# Fitting a minibinder to a Shinella response regulator

How can a small protein hold a surface that is both oily and acidic? Exposed hydrocarbon side chains invite burial, but the carboxylates beside them need water or a polar partner. This is the problem posed by a response regulator from Shinella, perhaps represented here by just one domain.

Target sequence: MRKVLVVEDEVLIRLTLVDALHEAGFDVLDTGSAEHAIEIINAQTIHLLFTDIQLPGKLTGLDLAHRVFERFPDAGIIVASGRIQPMSTDLPPAAKFFSKPFGFDEIIACFKGMNRP

Starting binder, 68 residues: MDDERLRRLAPRIFEEVAKKFGVDAREEARAYFESVAERRPPEQRELIIRLMEIVLRLYREDAARRRR

Predicted structure:
Amino acid sequence: MRKVLVVEDEVLIRLTLVDALHEAGFDVLDTGSAEHAIEIINAQTIHLLFTDIQLPGKLTGLDLAHRVFERFPDAGIIVASGRIQPMSTDLPPAAKFFSKPFGFDEIIACFKGMNRP
Amino acid sequence: MDDERLRRLAPRIFEEVAKKFGVDAREEARAYFESVAERRPPEQRELIIRLMEIVLRLYREDAARRRR
């Protein structure tokens, strides 16, 4: 079962996305904090990352995406934003971008297509 | 989402929302749910409203328990 880290500071969006991913068969970890996400990334294997680009504090979802790519080069990465679209050079290789608002089925389908055998 | 999943999910949402706004901040929580729901696709909007109804009930039940 692939492990997804969901990083989203908006409680309702975070927890409803987590539930949708659980129902789709993923093992899900979640946090609203980029700093806590770094702790999780350092402590265990992550196969998939969903992160909002804009997060409270000093770190962004782009920082998280690069940290996951450095530690787990084969991990699937989705970044989301409502305000800015990142340049392709801002993202790790093969990362996908979704603009808000996004449907949960889009996220699930994207993750299911990543890291296929 | 069926009623069983709502019942499992709503307590966790209540805990985090109460931590954010306060255990007596039921009307602030209502405004938060409504604001989020307005910005979401229709199918997610209905889900958020259903969760709101359960969470607002949990606010009332928690307040009643604390007064005894």

All structures and binding outcomes here come from computation, not measurement.

The binder's first helix lies along the target's Val11, Leu12, Leu15, Asp19 and Glu23. Its second helix covers target Leu12, and the following loop and third helix reach target residues 101 to 104. Every edit is to the binder, and each mutant is compared with the working design, initially the starting sequence.

## The first helix and its surroundings

Q: Up, down or flat: how does R5Q/R40N affect binding?

A: Sharply down, by prediction. Binder Arg5 forms salt bridges with target Asp19 and Glu23, whereas neutral Gln5 only grazes Asp19. In the binder's loop, Asn40 loses arginine's hydrogen bond to the target's Phe102 backbone and most of its contact with target Ile13. Either loss could matter.

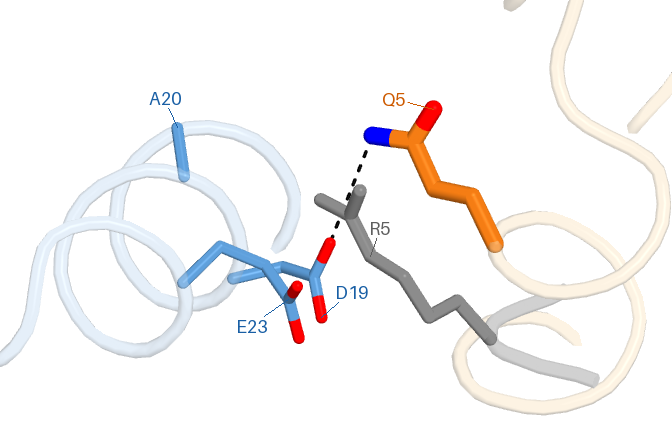
R5Q near target Asp19, Ala20 and Glu23, with the old side chain gray, the new one orange and target residues blue. Here and below, any dashes link polar atoms that lie close in one sampled model; the text follows the consensus of the predictions, so the two can differ.

Q: Would you keep L9D/R12P or drop it?

A: Drop it; predicted binding suffers badly, and the binder cannot be placed reliably. Its Leu9 normally rests against target Leu15, Thr16 and Asp19, while its Arg12 pairs with target Asp30. Aspartate probably brings an unwelcome charge, and proline may disrupt the helix.

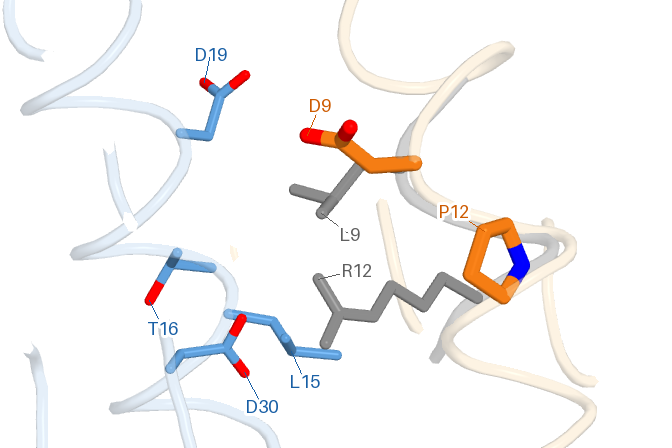
L9D/R12P laid onto the earlier pose, with target Leu15, Thr16, Asp19 and Asp30.

Q: Should we expect K19A/E53P to leave binding intact, or change it?

A: Change it, for the better, in the model. Neither position touches the target consistently before or after. The only new contact brings binder Arg12 near the like-charged target Arg14, so the contacts do not explain the gain. This mutant becomes the working design.

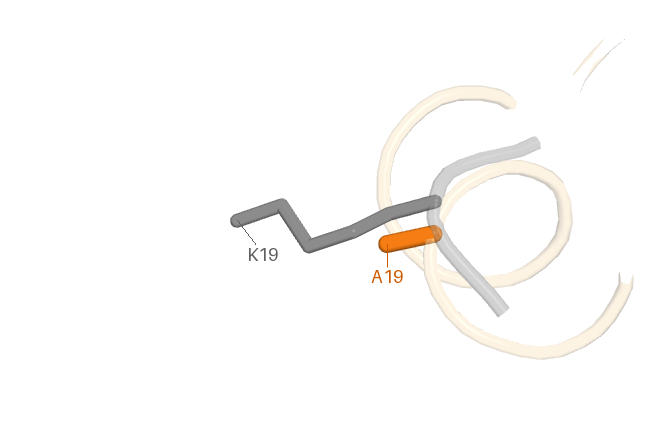
K19A, with no target residue close enough to draw.

Q: Does E16D/V36Y improve recognition of the target?

A: No, predicted recognition is much worse. Binder Asp16 preserves glutamate's contact with target Val11 and its salt bridge to Arg14. In the second helix, Tyr36 extends valine's reach from target Leu12 to Ile13, but binder Arg40 loses hold of target Ile13 and Phe102. The bulky ring may crowd the loop away.

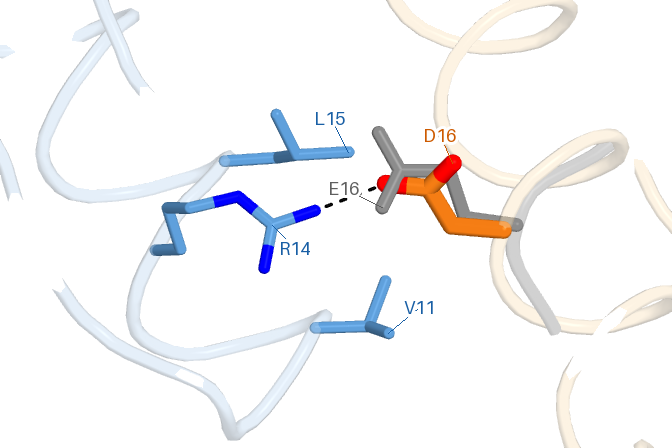
E16D beside target Val11, Arg14 and Leu15.

## The loop and the central contacts

Q: Does R40Q/E43K send binding up, down or nowhere?

A: Up, the prediction says. Binder Gln40 stays against target Ile13, though it gives up the hydrogen bond to Phe102. At the start of the third helix, Glu43 has no lasting partner, but Lys43 forms a salt bridge with target Asp105. That charge reversal plausibly helps, although the edits are not tested separately. Both join the working design.

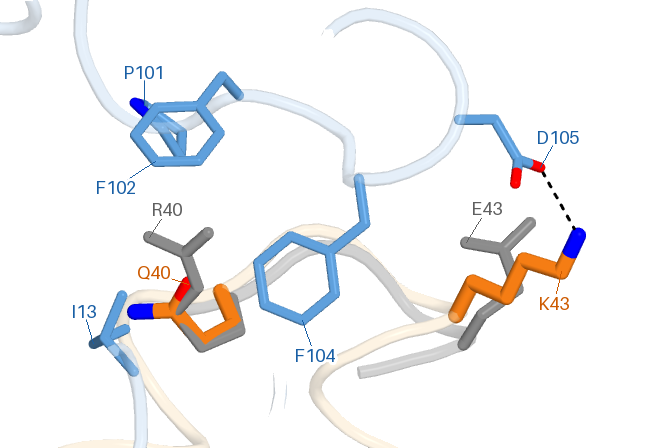
R40Q/E43K with target Ile13, Pro101, Phe102, Phe104 and Asp105.

Q: Keep or drop L9H/F33D?

A: Drop it; expected binding falls steeply, and no dependable arrangement of the complex emerges. Binder Leu9 ordinarily meets target Leu15 and Asp19, and binder Phe33 covers target Leu12. Making both polar probably undermines the oily center of the interface.

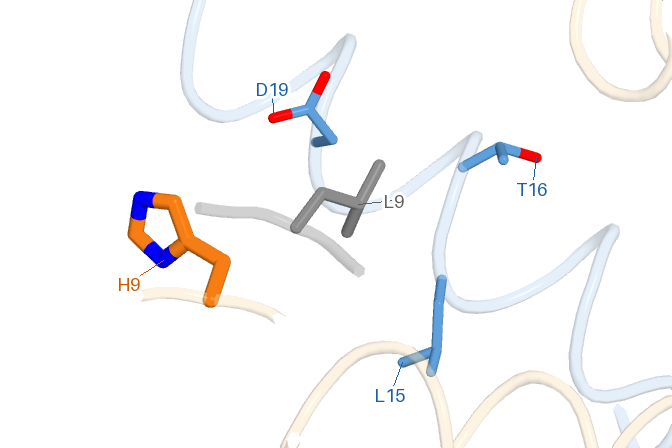
L9H superimposed on the earlier pose, near target Leu15, Thr16 and Asp19.

Q: Will D24E/P41L change binding or leave it intact?

A: Leave it about intact, by prediction. Binder position 24 has no regular partner with either acid. In the loop, Leu41 retains proline's contact with target Pro101 and adds Phe102, without evident benefit. The working design is unchanged.

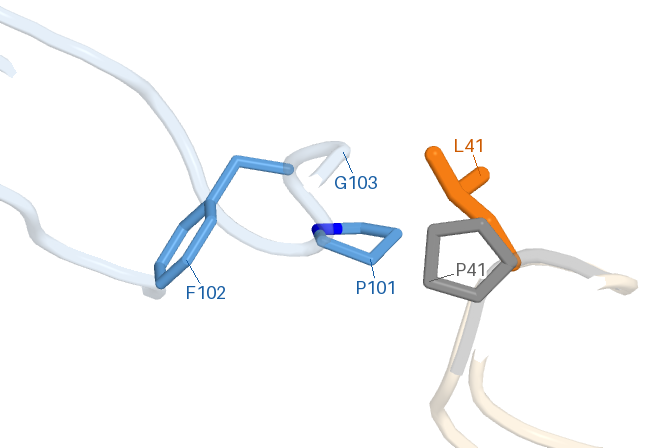
P41L beside target Pro101, Phe102 and Gly103.

Q: Does P11A/S35T/R39Q confer improved recognition?

A: Yes, modelled recognition improves. Binder positions 11 and 35 make no persistent target contact in either form. Arg39, in the second helix, brushes target Glu10 and Pro101, while Gln39 brushes only Pro101. Replacing proline with alanine might steady the first helix, but the contacts offer no explanation. All three edits are carried forward.

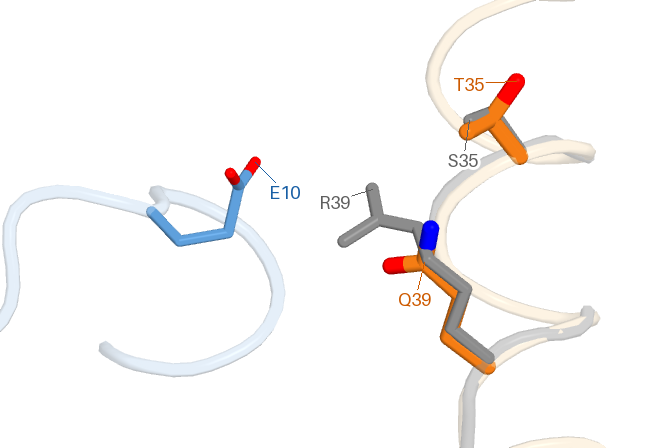
R39Q and S35T, shown with target Glu10.

## The acidic patch and the nearby leucines

Q: Up, down or flat for R5N/L9F?

A: Far down, in the prediction. Binder Asn5 is short and neutral, and loses arginine's salt bridges to target Asp19 and Glu23. Binder Phe9 keeps leucine's contacts with target Leu15 and Asp19 and adds Thr16. Whether the ring helps or hurts is unresolved, but it does not rescue this mutant.

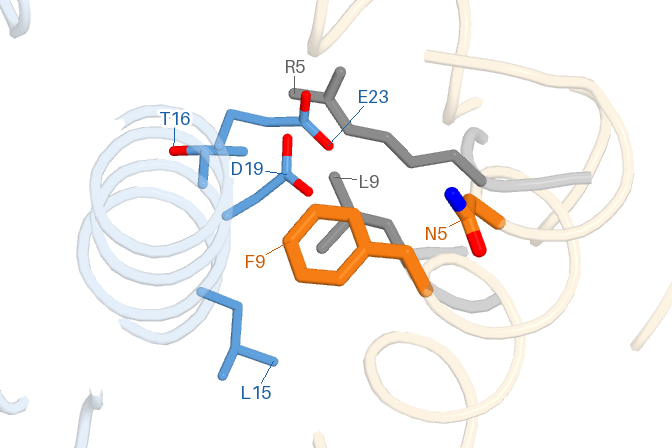
L9F/R5N facing target Leu15, Thr16, Asp19 and Glu23.

Q: Would you keep R5K/R12K/Y32W?

A: Drop it; computed binding suffers. Binder Lys5 pairs with target Glu23 but not Asp19, and binder Lys12 stays against target Leu15 but loses Asp30. In the second helix, Trp32 still hydrogen-bonds to target Glu10, yet lacks tyrosine's bonds to the Val11 and Leu12 backbone. Preserving charge and aromatic character does not preserve the geometry of these polar contacts.

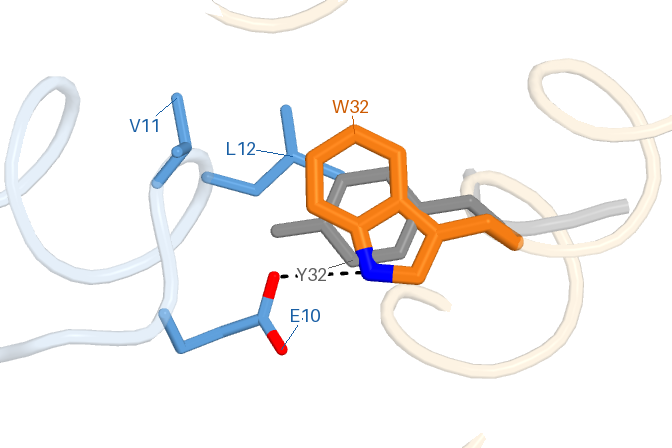
Y32W next to target Glu10, Val11 and Leu12.

Q: Should R5F/F33V leave binding intact, or change it?

A: Change it, much for the worse, by prediction. Binder Phe5 lies against target Asp19 but cannot form salt bridges. The smaller Val33 still reaches target Leu12, although neighboring binder Tyr32 loses its hydrogen bond to that residue's backbone. Both lost charge pairing and altered packing may contribute.

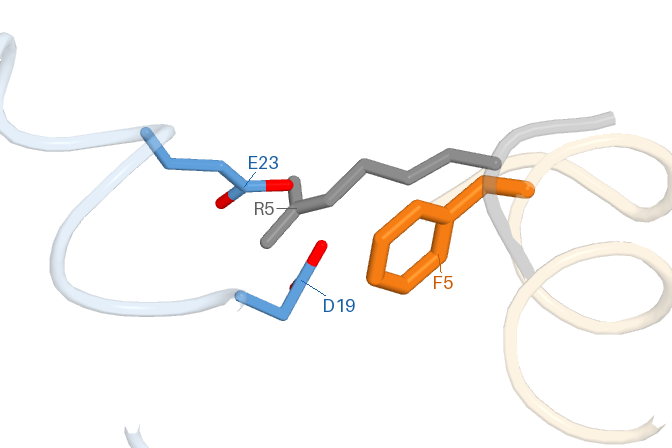
R5F with target Asp19 and Glu23.

Q: Does L9I/R12E/Q44N improve recognition?

A: No, predicted recognition worsens greatly. Binder Ile9 keeps target Asp19 but loses Leu15. Binder Glu12 scarcely reaches that leucine and cannot replace arginine's salt bridge to target Asp30. In the third helix, Asn44 retains glutamine's contacts and adds a hydrogen bond to the target's Phe104 backbone, so the damage more likely lies in the first helix.

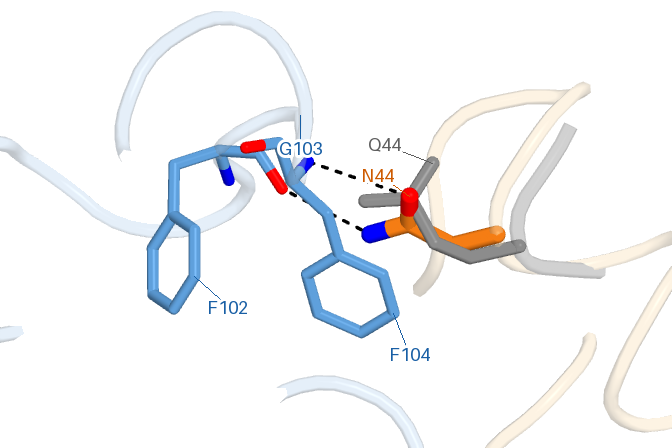
Q44N alongside target Phe102, Gly103 and Phe104.

## The third and second helices

Q: Which way does I48R/L51K move binding: up, down or neither?

A: Steeply down, in the model, which finds no trustworthy placement for the binder. Its Ile48 and Leu51 only skim target Leu12 and Thr16, respectively. Such light contacts hardly explain the loss. Perhaps these residues support the binder's own core, where two charges would be costly.

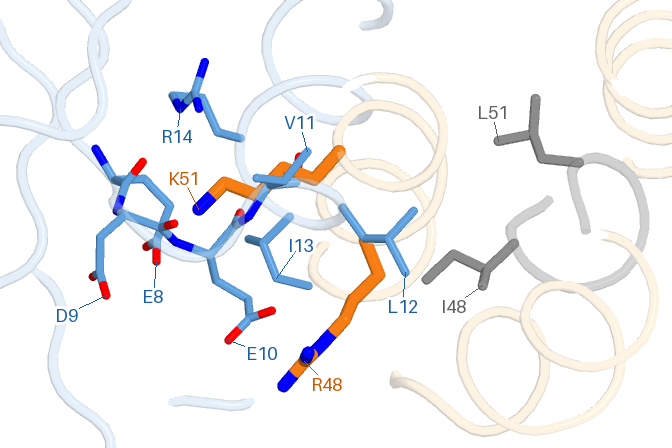
L51K/I48R overlaid on the earlier pose, with target residues Glu8 through Arg14.

Q: Is K20Q/Q44E/L51F one to keep or to drop?

A: Drop it; predicted binding suffers heavily. Binder position 20 trades a faint contact with target Glu10 for one with Val11, and binder Phe51 loses leucine's slight touch on target Thr16. Binder Glu44 hydrogen-bonds to the target's Phe104 backbone instead of Phe102. Unlike glutamine, it cannot donate to a carbonyl, and it adds negative charge near target Asp105, either of which might hurt.

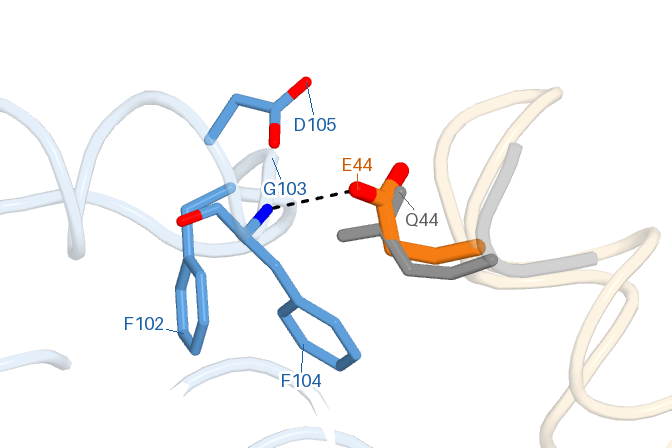
Q44E with target Phe102, Gly103, Phe104 and Asp105.

Q: Should we expect F33I/V36N to alter binding?

A: Yes, for the worse, by prediction. Both binder positions still touch target Leu12, but a smaller side chain and a polar amide probably cover it less well. As in the mutant carrying F33V, binder Tyr32 loses its bond to the target's Leu12 backbone, suggesting that Phe33 helps position it.

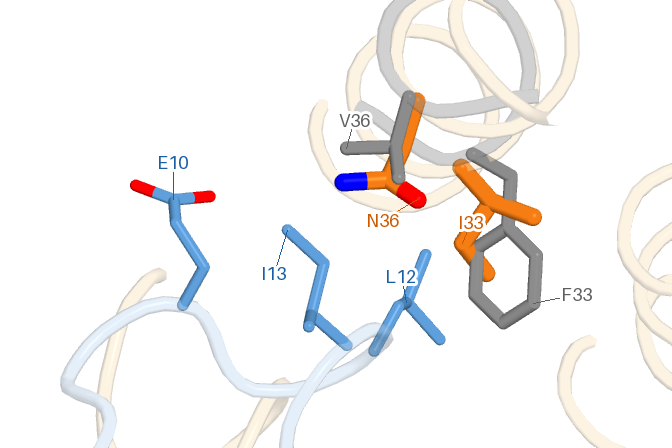
V36N/F33I near target Glu10, Leu12 and Ile13.

## Charged and polar contacts across the site

Q: Does R5Q/L9K/L51K confer better recognition?

A: No, computed recognition is far worse, and the binder shifts position. Its Lys9 leaves leucine's partners to pair with target Asp30, while its Lys51 pairs with target Asp19 and meets Leu12 and Leu15. Meanwhile, binder Gln5 has no stable partner, and binder Arg12 loses target Leu15 and Asp30. The new salt bridges apparently cannot repay the loss of the old arrangement.

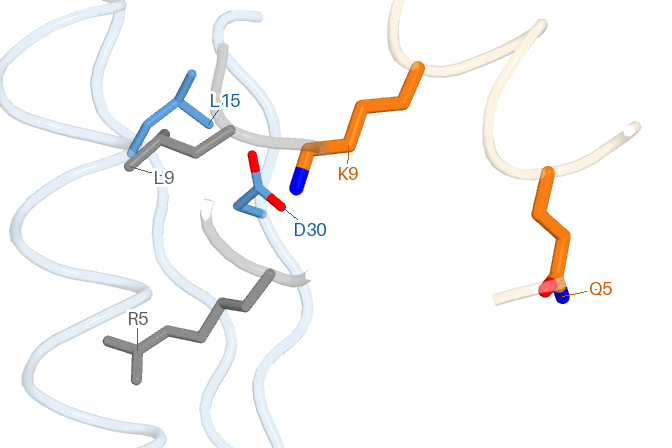
L9K/R5Q with target Leu15 and Asp30, the old binder laid onto the new pose.

Q: Up, down or flat for R5Y/Q40N?

A: Down by a wide margin, as modelled. Like phenylalanine, binder Tyr5 leans on target Asp19 without replacing the salt bridges. Binder Asn40, a methylene shorter than glutamine, again only grazes target Ile13, suggesting that this loop position needs length.

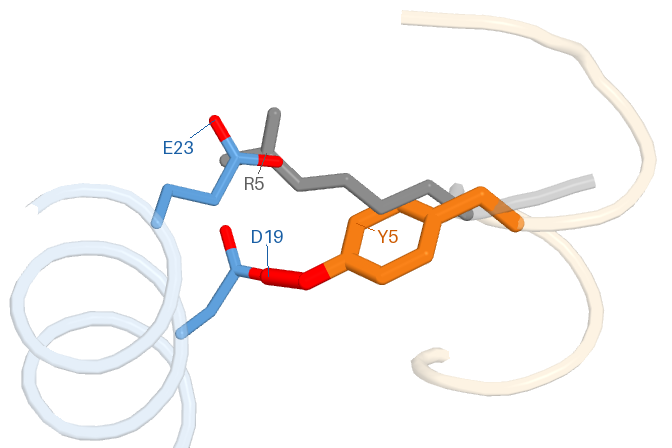
R5Y opposite target Asp19 and Glu23.

Q: Would you keep R5Q/Y32E/V36I or drop it?

A: Drop it; predicted binding weakens. Binder Gln5 merely brushes target Glu23, and binder Glu32 exchanges tyrosine's hydrogen bonds and packing for a like charge near target Glu10. Binder Ile36 broadens valine's contact to include target Glu10 and Ile13. That may soften the loss, which is smaller than in the other R5Q mutants, but this is not tested alone.

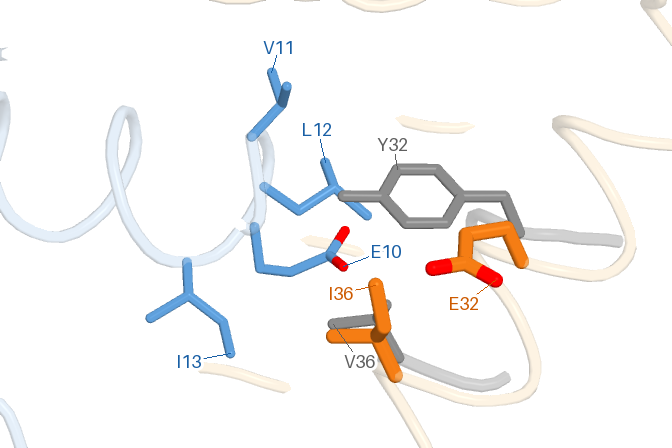
Y32E/V36I with target Glu10, Val11, Leu12 and Ile13.

## What the target asks of a binder

The best design combines P11A/K19A/S35T/R39Q/R40Q/E43K/E53P. It is predicted to bind far better than the start, with a confidently modelled interface.

Final sequence: MDDERLRRLAARIFEEVAAKFGVDAREEARAYFETVAEQQPPKQRELIIRLMPIVLRLYREDAARRRR

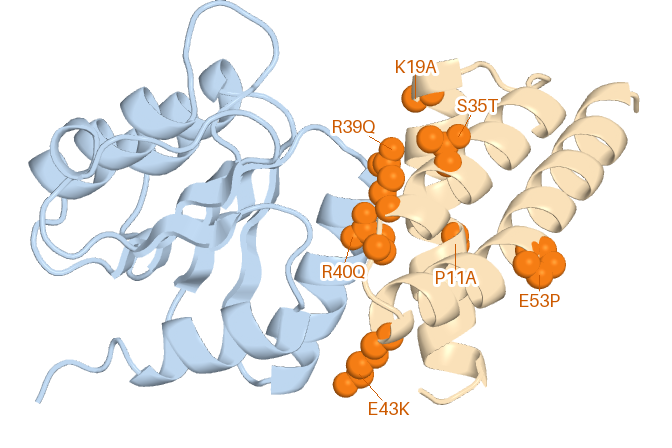
The final complex, with the target pale blue, the binder pale orange and side chains that differ from the start as orange spheres.

Because edits always arrive in groups, the preferences at single positions remain inferences. The predictions favor an oily center, with binder Leu9 and Ile13 against target Leu15, and binder Ile13, Phe33 and Val36 around target Leu12. Binder Tyr32 adds both a ring and hydrogen bonds to target Glu10 and the adjacent backbone.

Around that center, they favor matched charges: binder Arg5 for target Asp19 and Glu23, binder Arg12 for target Asp30, binder Glu16 for target Arg14, and binder Lys43 for target Asp105. Glutamine suits binder position 40, where it reaches target Ile13, and position 44, where it bonds to the target's Phe102 backbone.

The predictions argue against replacing binder Arg5 or Arg12, even with lysine, and against putting acids at binder positions 32 or 44. They also disfavor polar residues at 9, 33 or 36, tyrosine at 36, and charges at 48 or 51. Added contacts alone are a poor guide: the favored designs keep the central packing and the arginine salt bridges, and vary the residues around them.